Tuning a minibinder against mouse phosphodiesterase 10A

The target was the PDEase domain of mouse cAMP and cAMP-inhibited cGMP 3',5'-cyclic phosphodiesterase 10A.

Target sequence: TSEEWQGLMRFNLPARICRDIELFHFDIGPFENMWPGIFVYMIHRSCGTSCFELEKLCRFIMSVKKNYRRVPYHNWKHAVTVAHCMYAILQNNNGLFTDLERKGLLIACLCHDLDHRGFSNSYLQKFDHPLAALYSTSTMEQHHFSQTVSILQLEGHNIFSTLSSSEYEQVLEIIRKAIIATDLALYFGNRKQLEEMYQTGSLNLHNQSHRDRVIGLMMTACDLCSVTKLWPVTKLTANDIYAEFWAEGDEMKKLGIQPIPMMDRDKRDEVPQGQLGFYNAVAIPCYTTLTQILPPTEPLLKACRDNLNQWEKVIRGE

Starting binder sequence: MEKFKKNIKELFKHFKDKKRYILYFFGYIFSRADEFSEEELYFIKEQATKLDPKYGEAFYDLFLKN

Here is the predicted structure of the unmutated complex.
């Protein structure tokens, strides 16, 4: 509402948060009223206080928040947490990314997970399009980008409207590619290609296709970053992830179908083993390759390894 | 086998709207890979491919390539 974005324009972060926000493992905390202000701070620190008109930025942020689902994990808190991880990566790799890339990537992270179900249902119903119903995980991410564009087009929301036509096109393309990269089907192929380029010494950040792949891996790293927090935060966040799985399992049970242990709330004692599998197959490889390419991101890998060790201790009864 | 296939098909119906959860499913399979026959793993690969060819390829690379 008008009061919300106007209040955001006057918000000031406590000094402790301004200090701690620079850490990769920073937790945005439990006070929801602070999260929009945290994002404004990150924009100002990364891009400058003149990067966007403050009124438009605050309107944009509050409209983005409104379009996230109220679910245990894939929610507004997740969006801000992912944006913070991108902020930390950008701050620790100064000089590697352009002004357009920095502002585009922070916005892409905030918007990457906008309510897909609401948009998809509206889009599918409006057009009655059977091909959209039949396939593709990238189709969902294209809808997230389309929702981002729709918010930018609202009156008083286009934070990019002062850019030249060329720069506007460029930043929208940056955002589109970044949001598409959050399609986790693309992660496995992307990491494999980047690993090969690193091992052969052929990776070149001046080559746009290589650059797009690095940015894609950064988006994956940010999307998964709950595994890179301090253990108490990581453990609590895992409970939220499994709450979503258990709700799906409950629906399967109503249909007379026994869910696999991952989705069965009665088999929660198997969660630590499942987490080991996820870290070993997905998370560790992601942060390992990221660290090889962007050495200042090593704290993410270290934290991920520390949390893997913590899950191993849980399995051993330590 | 027929009970297994039915359960996996039903699980993948739920993944249709929540595709981001499939990585946690791959992690679950990875942690328990020795509990699945090759026939079972190929059936899962087939279901993942129907959802998105890239997920089928990723599953193959993780569990069946070797």

Every structure and every effect on binding described here was predicted by computer, and none was measured.

The first variant carried H14→Y, K19→N and L23→A. In the parent, here the starting binder, H14 hydrogen-bonded to target E248 and lay against M252, K19 grazed target S136, and L23 packed against target L184, F188 and V282. The variant was predicted to bind worse, and the parent was kept. Y14 preserved the histidine's contacts and added target M263, N19 hydrogen-bonded to target D183, and A23 retained the leucine's partners. Elsewhere, binder R20 gained a hydrogen bond to target H74, while binder K54 left target A185. These contacts offered no clear explanation for the decline.

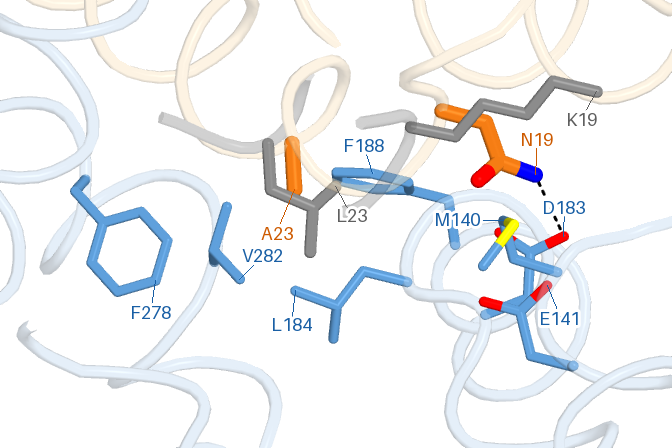
L23→A and K19→N near target D183, L184, F188 and V282, with old side chains in gray, new ones in orange and target residues in blue. Dashes in these pictures mark polar contacts in a single prediction; the text counts only contacts that most of the models share.

Next, D17→V was paired with L23→S. Binder D17, in a loop, only brushed target M140, whereas L23, in helix 2, met the hydrophobic patch of target L184, F188 and V282. Predicted binding was worse, so neither mutation was retained. V17 stayed marginal, and S23 held on to L184 alone. A polar hydroxyl may have suited this greasy patch poorly, although the valine could also have contributed.

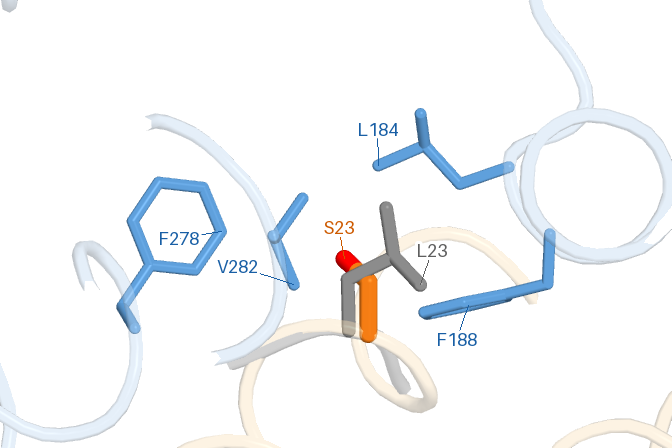
L23→S beside target L184, F188, F278 and V282.

Another variant combined E10→R, at a helix 1 residue resting on target I257, with Y24→L, at a helix 2 residue packed against target I241, F245 and F278. It was predicted to bind worse than the parent and was dropped. R10 shifted to target M252, while L24 touched the same residues as the tyrosine had. Leucine may have fitted between the target's phenylalanines less well than a broad aromatic ring, but its effect could not be separated from the charge reversal at position 10.

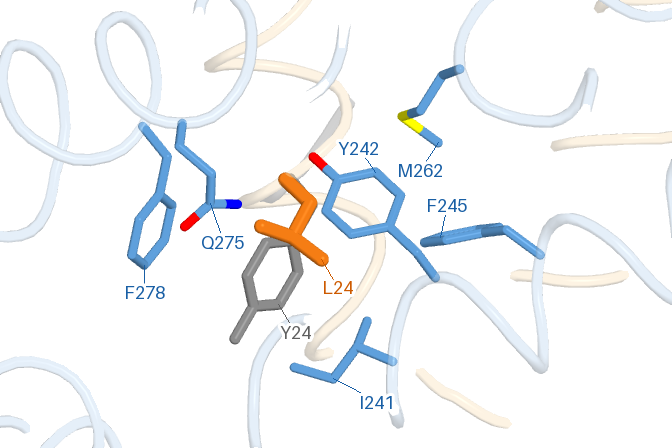
Y24→L among target I241, Y242, F245 and F278.

The mutations R20→L, L23→A and Y55→F were then made together. Binder R20 lay against target H74 and formed a salt bridge with D113, and L23 occupied its hydrophobic patch. Y55, in helix 4, packed against target L184 and A185 and hydrogen-bonded to the A185 backbone. This variant was predicted to bind better and became the parent. L20 settled against target Y73 and L184, A23 only skimmed L184, F278 and V282, and F55 added F188 to the tyrosine's packing partners. Nearby, binder Y24 reached target Y242, and binder Y21 moved its hydrogen bond to the backbone of target E244. Better nonpolar packing around L184 plausibly outweighed the lost polar bonds. L23→A had also appeared in a variant that fared worse, so it could not be credited on its own.

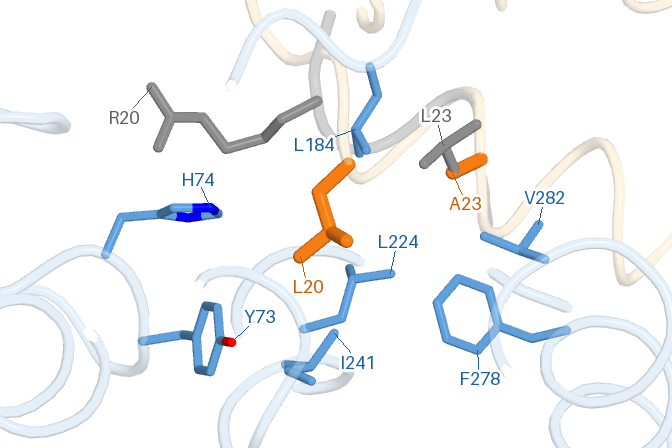
R20→L and L23→A near target Y73, H74, L184, F278 and V282.

On this parent came K16→E, Y21→L and Y24→F. The binder's loop residue K16 lightly touched target D128. Y21 hydrogen-bonded to the target E244 backbone and packed against F245 and E248, and Y24 was surrounded by target I241, Y242, F245, M262 and F278. The variant was predicted to bind far worse and was set aside. No reliable bound structure emerged, so new contacts could not be read. Repulsion between E16 and target D128 was one possible cause and the loss of the tyrosine hydroxyls another, and this variant alone could not distinguish them.

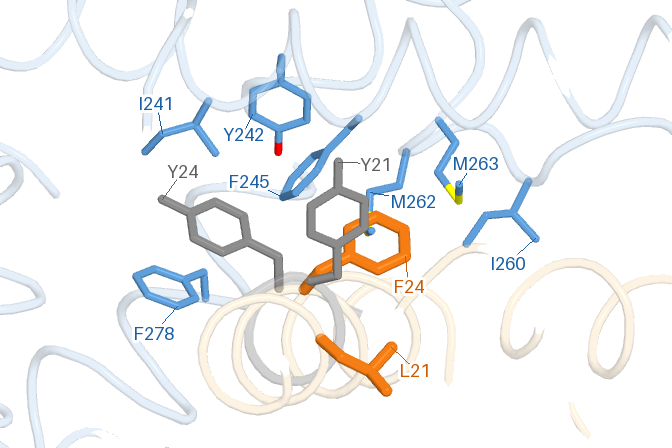
Y24→F and Y21→L, laid onto the parent's pose, with target I241, Y242, F245, M262 and F278.

K19→R and A23→Y were tested as a pair. In the current parent, K19 formed a salt bridge with target D183, and A23 made glancing contact with target L184, F278 and V282. The prediction was for far worse binding, and the parent stood. The binder could not be placed with confidence. Arginine preserved the positive charge, so the tyrosine was the more obvious suspect: a site that had housed leucine and alanine may have lacked room for a rigid ring.

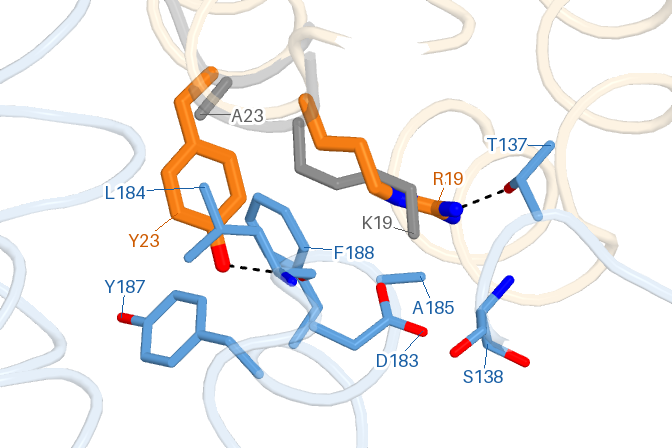
K19→R and A23→Y near target D183, L184, A185 and F188.

The following variant carried S31→T and D52→L. Binder S31, in helix 2, rested on target Q273, and the loop residue D52 sat near the like charge of target D183. It too was predicted to bind far worse and was discarded. Its position on the target was uncertain, and the parent's contacts did not explain the loss. Relieving a repulsion should help in principle, but branched threonine is less comfortable in a helix than serine, and leucine cannot make the hydrogen bonds with which aspartate often steadies a loop.

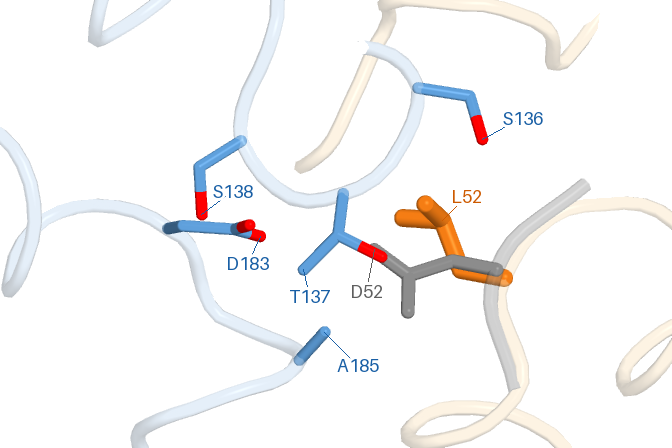
D52→L near target S136, T137, S138, D183 and A185.

D17→G was then combined with K19→N. Binder D17 now packed against target M140, and K19 paired with target D183. Binding was predicted to be worse, and both mutations were left behind. G17 hardly reached M140, while N19 hydrogen-bonded to target E141 and D183 and touched L184. Glycine may have cost packing and loosened the loop. Asparagine had now appeared at position 19 in two less favored variants, though never alone, a reminder that extra hydrogen bonds need not mean a better design.

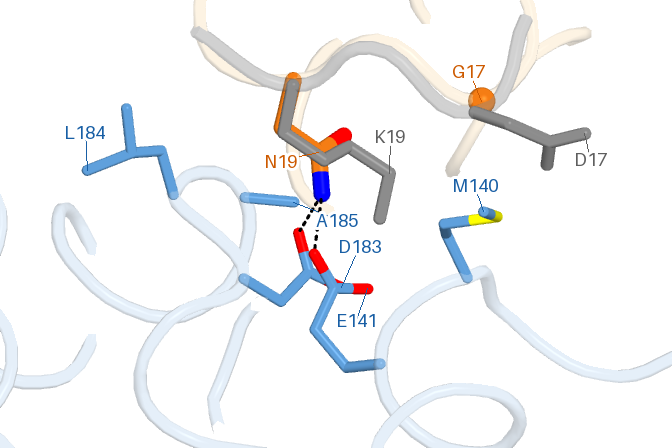
K19→N and D17→G beside target M140, E141, D183 and L184.

The next pair was E10→Q and F55→T. Binder E10 leaned on target I257, and F55 covered target L184, A185 and F188. This variant was predicted to bind worse, leaving the parent in place. Q10 kept the I257 contact, but T55 merely grazed A185. Binder K19 also lost its salt bridge to target D183, and binder K54 its contact with A185. The likeliest reading was that threonine was too small and polar to cover a surface that tyrosine and phenylalanine had both spanned.

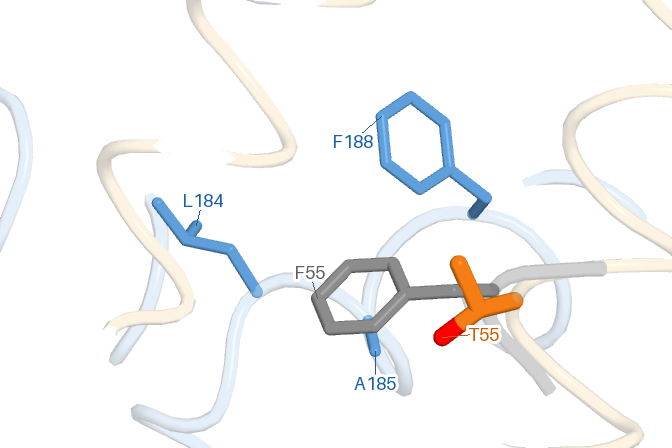
F55→T facing target L184, A185 and F188.

L20→Y was introduced with D52→A. Binder L20 nestled against target Y73 and L184, and D52 remained close to target D183. Far worse binding was predicted, and the variant went no further. It yielded no trustworthy pose. Position 20 had accommodated a long, flexible arginine, so any crowding by tyrosine would more likely have come from its width and rigidity. Alternatively, alanine, like leucine before it, may have deprived the loop at position 52 of a useful polar group.

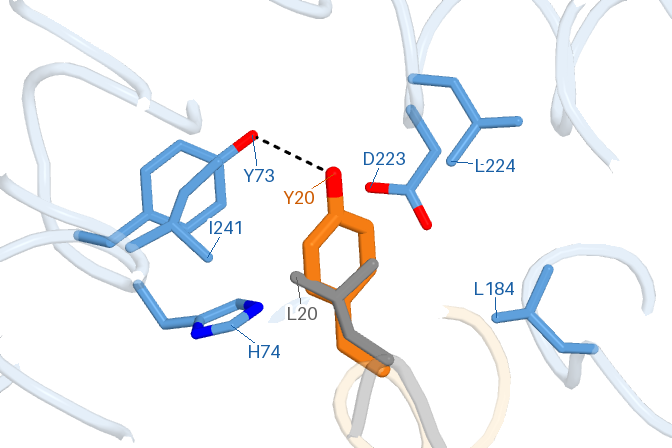
L20→Y among target Y73, H74, L184, L224 and I241.

A further variant joined F26→W, R32→Y and L62→R. Binder F26 packed against target F188, R32 formed a salt bridge with target E270, and L62, in helix 4, brushed target F188 and A281. The combination was predicted to bind far worse and was not adopted. No dependable complex was obtained. The mutations enlarged a packed ring, removed a charge pair and put a charge beside a nonpolar surface, and any of these could have been responsible.

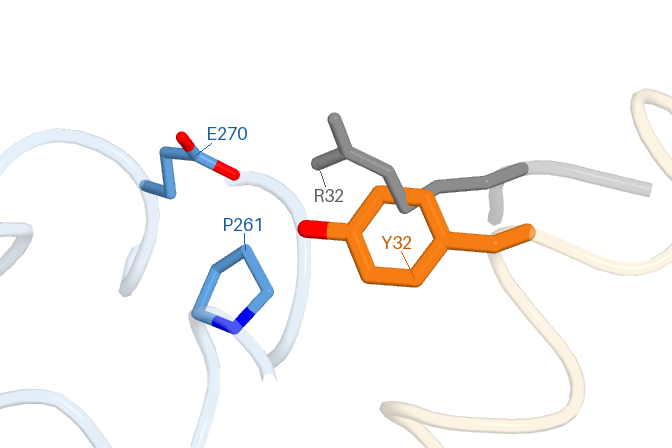
R32→Y, laid onto the parent's pose, beside target P261 and E270.

Y21→K and D52→N followed. Binder Y21 lay against target F245 and E248 and hydrogen-bonded to the E244 backbone, while D52 neighbored target D183. Predicted binding was far worse, and the parent was again retained. The binding arrangement could not be resolved. Although the target's glutamates might seem to invite a lysine, position 21 also faced the ring of F245, where a charge could be costly to bury. Asparagine was the more conservative substitution, but its effect was not isolated.

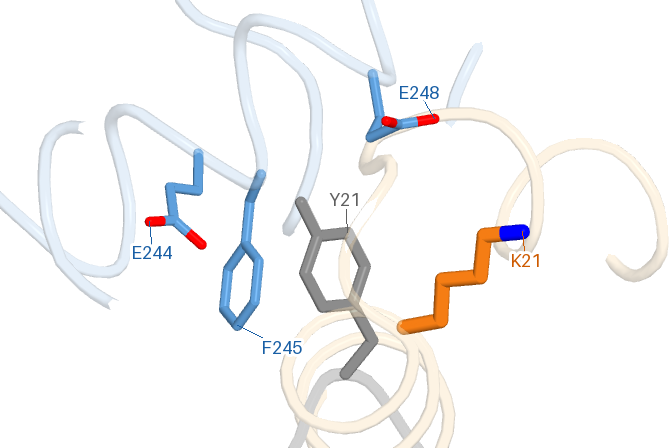
Y21→K, laid onto the parent's pose, near target E244, F245 and E248.

N7→Q was next combined with Y21→L and Y24→F. Binder N7, in helix 1, had no consistent contact with the target, while the two tyrosines flanked target F245. The variant was predicted to bind better, and it replaced the parent. Q7 lightly touched target Q258 and I260. L21 gave up the hydrogen bond and packed against target F245, M262 and M263, F24 kept the tyrosine's partners, and binder L20 gained target I241. Wholly nonpolar side chains appeared to suit this aromatic and methionine-rich surface. The same mutations at 21 and 24 had fared far worse on the same parent when accompanied by K16→E, so the difference lay in a penalty from E16, a benefit from Q7, or both.

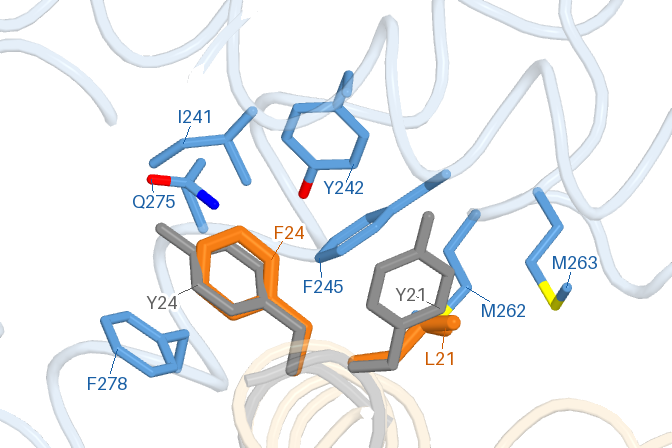
Y24→F and Y21→L among target I241, Y242, F245, M262, M263 and F278.

The new parent received L11→K and F30→L. Binder L11, in helix 1, packed against target M252, I260 and M263, and F30, in helix 2, lay across target G277, N280 and A281. The result was a prediction of far worse binding, and neither mutation was kept. No convincing pose was found. Lysine would have brought a charge into a hydrophobic cluster, and leucine may have covered the shallow glycine and alanine surface less well than a flat ring.

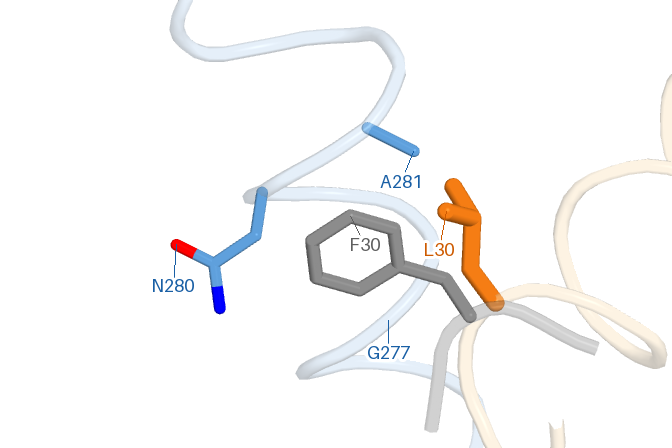
F30→L, laid onto the parent's pose, over target G277, N280 and A281.

K19→S was then paired with D52→N. In the parent, K19 formed salt bridges with target E141 and D183, and D52 still sat near D183. This variant was predicted to bind better and became the parent. S19 lay against target L184 and hydrogen-bonded to its backbone, N52 lightly touched target D183 and A185, and binder L20 lost its contact with target I241. Asparagine probably eased the repulsion while remaining polar, and the short serine may have let the start of helix 2 sit snugly. Neither was tested alone, but the result cast further suspicion on Y21→K in the earlier variant containing D52→N.

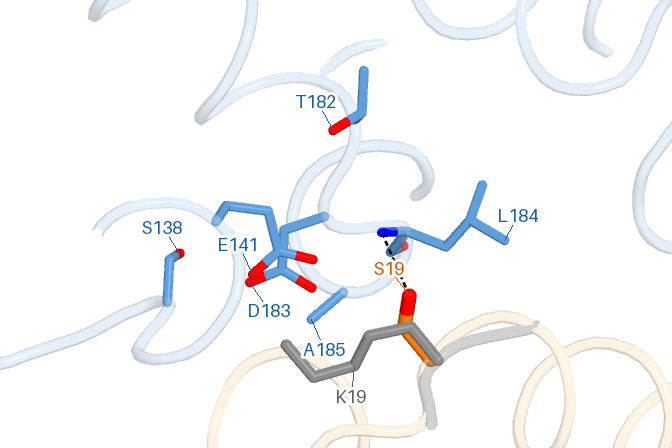
K19→S near target E141, T182, D183, L184 and A185.

That variant was the best overall. It carried N7→Q, K19→S, R20→L, Y21→L, L23→A, Y24→F, D52→N and Y55→F, and it was predicted to bind far better than the starting binder, with a confidently modelled interface.

Final binder sequence: MEKFKKQIKELFKHFKDKSLLIAFFFGYIFSRADEFSEEELYFIKEQATKLNPKFGEAFYDLFLKN

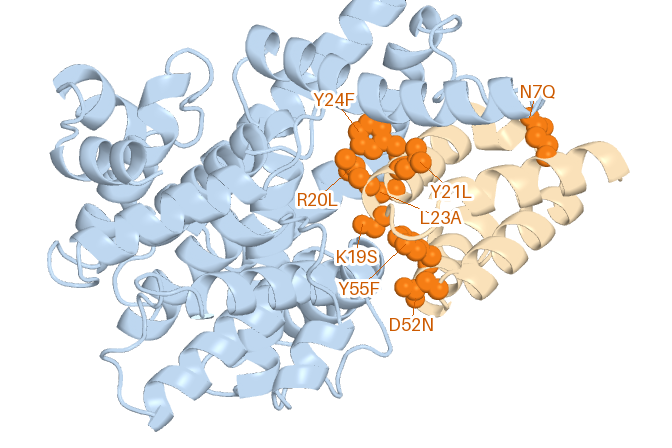
The final complex, with the target in pale blue, the binder in pale orange and the side chains that differ from the start as orange spheres.

For this target, the predictions favored a largely hydrophobic helix 2. Binder L20 met target Y73, H74 and L184, while L21 and F24 packed around target F245 and M262. The binder's rings at 25 and 28 covered target I260 and M262, F26 met target F188, and F30 lay over target G277 and A281. On the flanks, the favored binder had a nonpolar residue at 11 against target M252, I260 and M263, and an aromatic one at 55 over target L184, A185 and F188.

Around this core, the predictions favored serine at binder position 19 for the target L184 backbone, a small nonpolar residue at 23, and a neutral polar one at 52 beside target D183. Binder Q7 hydrogen-bonded to the target Q258 backbone, H14 and K18 engaged target E248, and R32 and D61 paired with target E270 and K192, respectively. The predictions disfavored variants with lysine at 11 or 21, glutamate at 16, tyrosine at 20 or 23, a nonpolar residue at 52, or loss of the ring at 24, 30 or 55. Because mutations always came in groups, these preferences were inferred from combinations rather than established for single residues.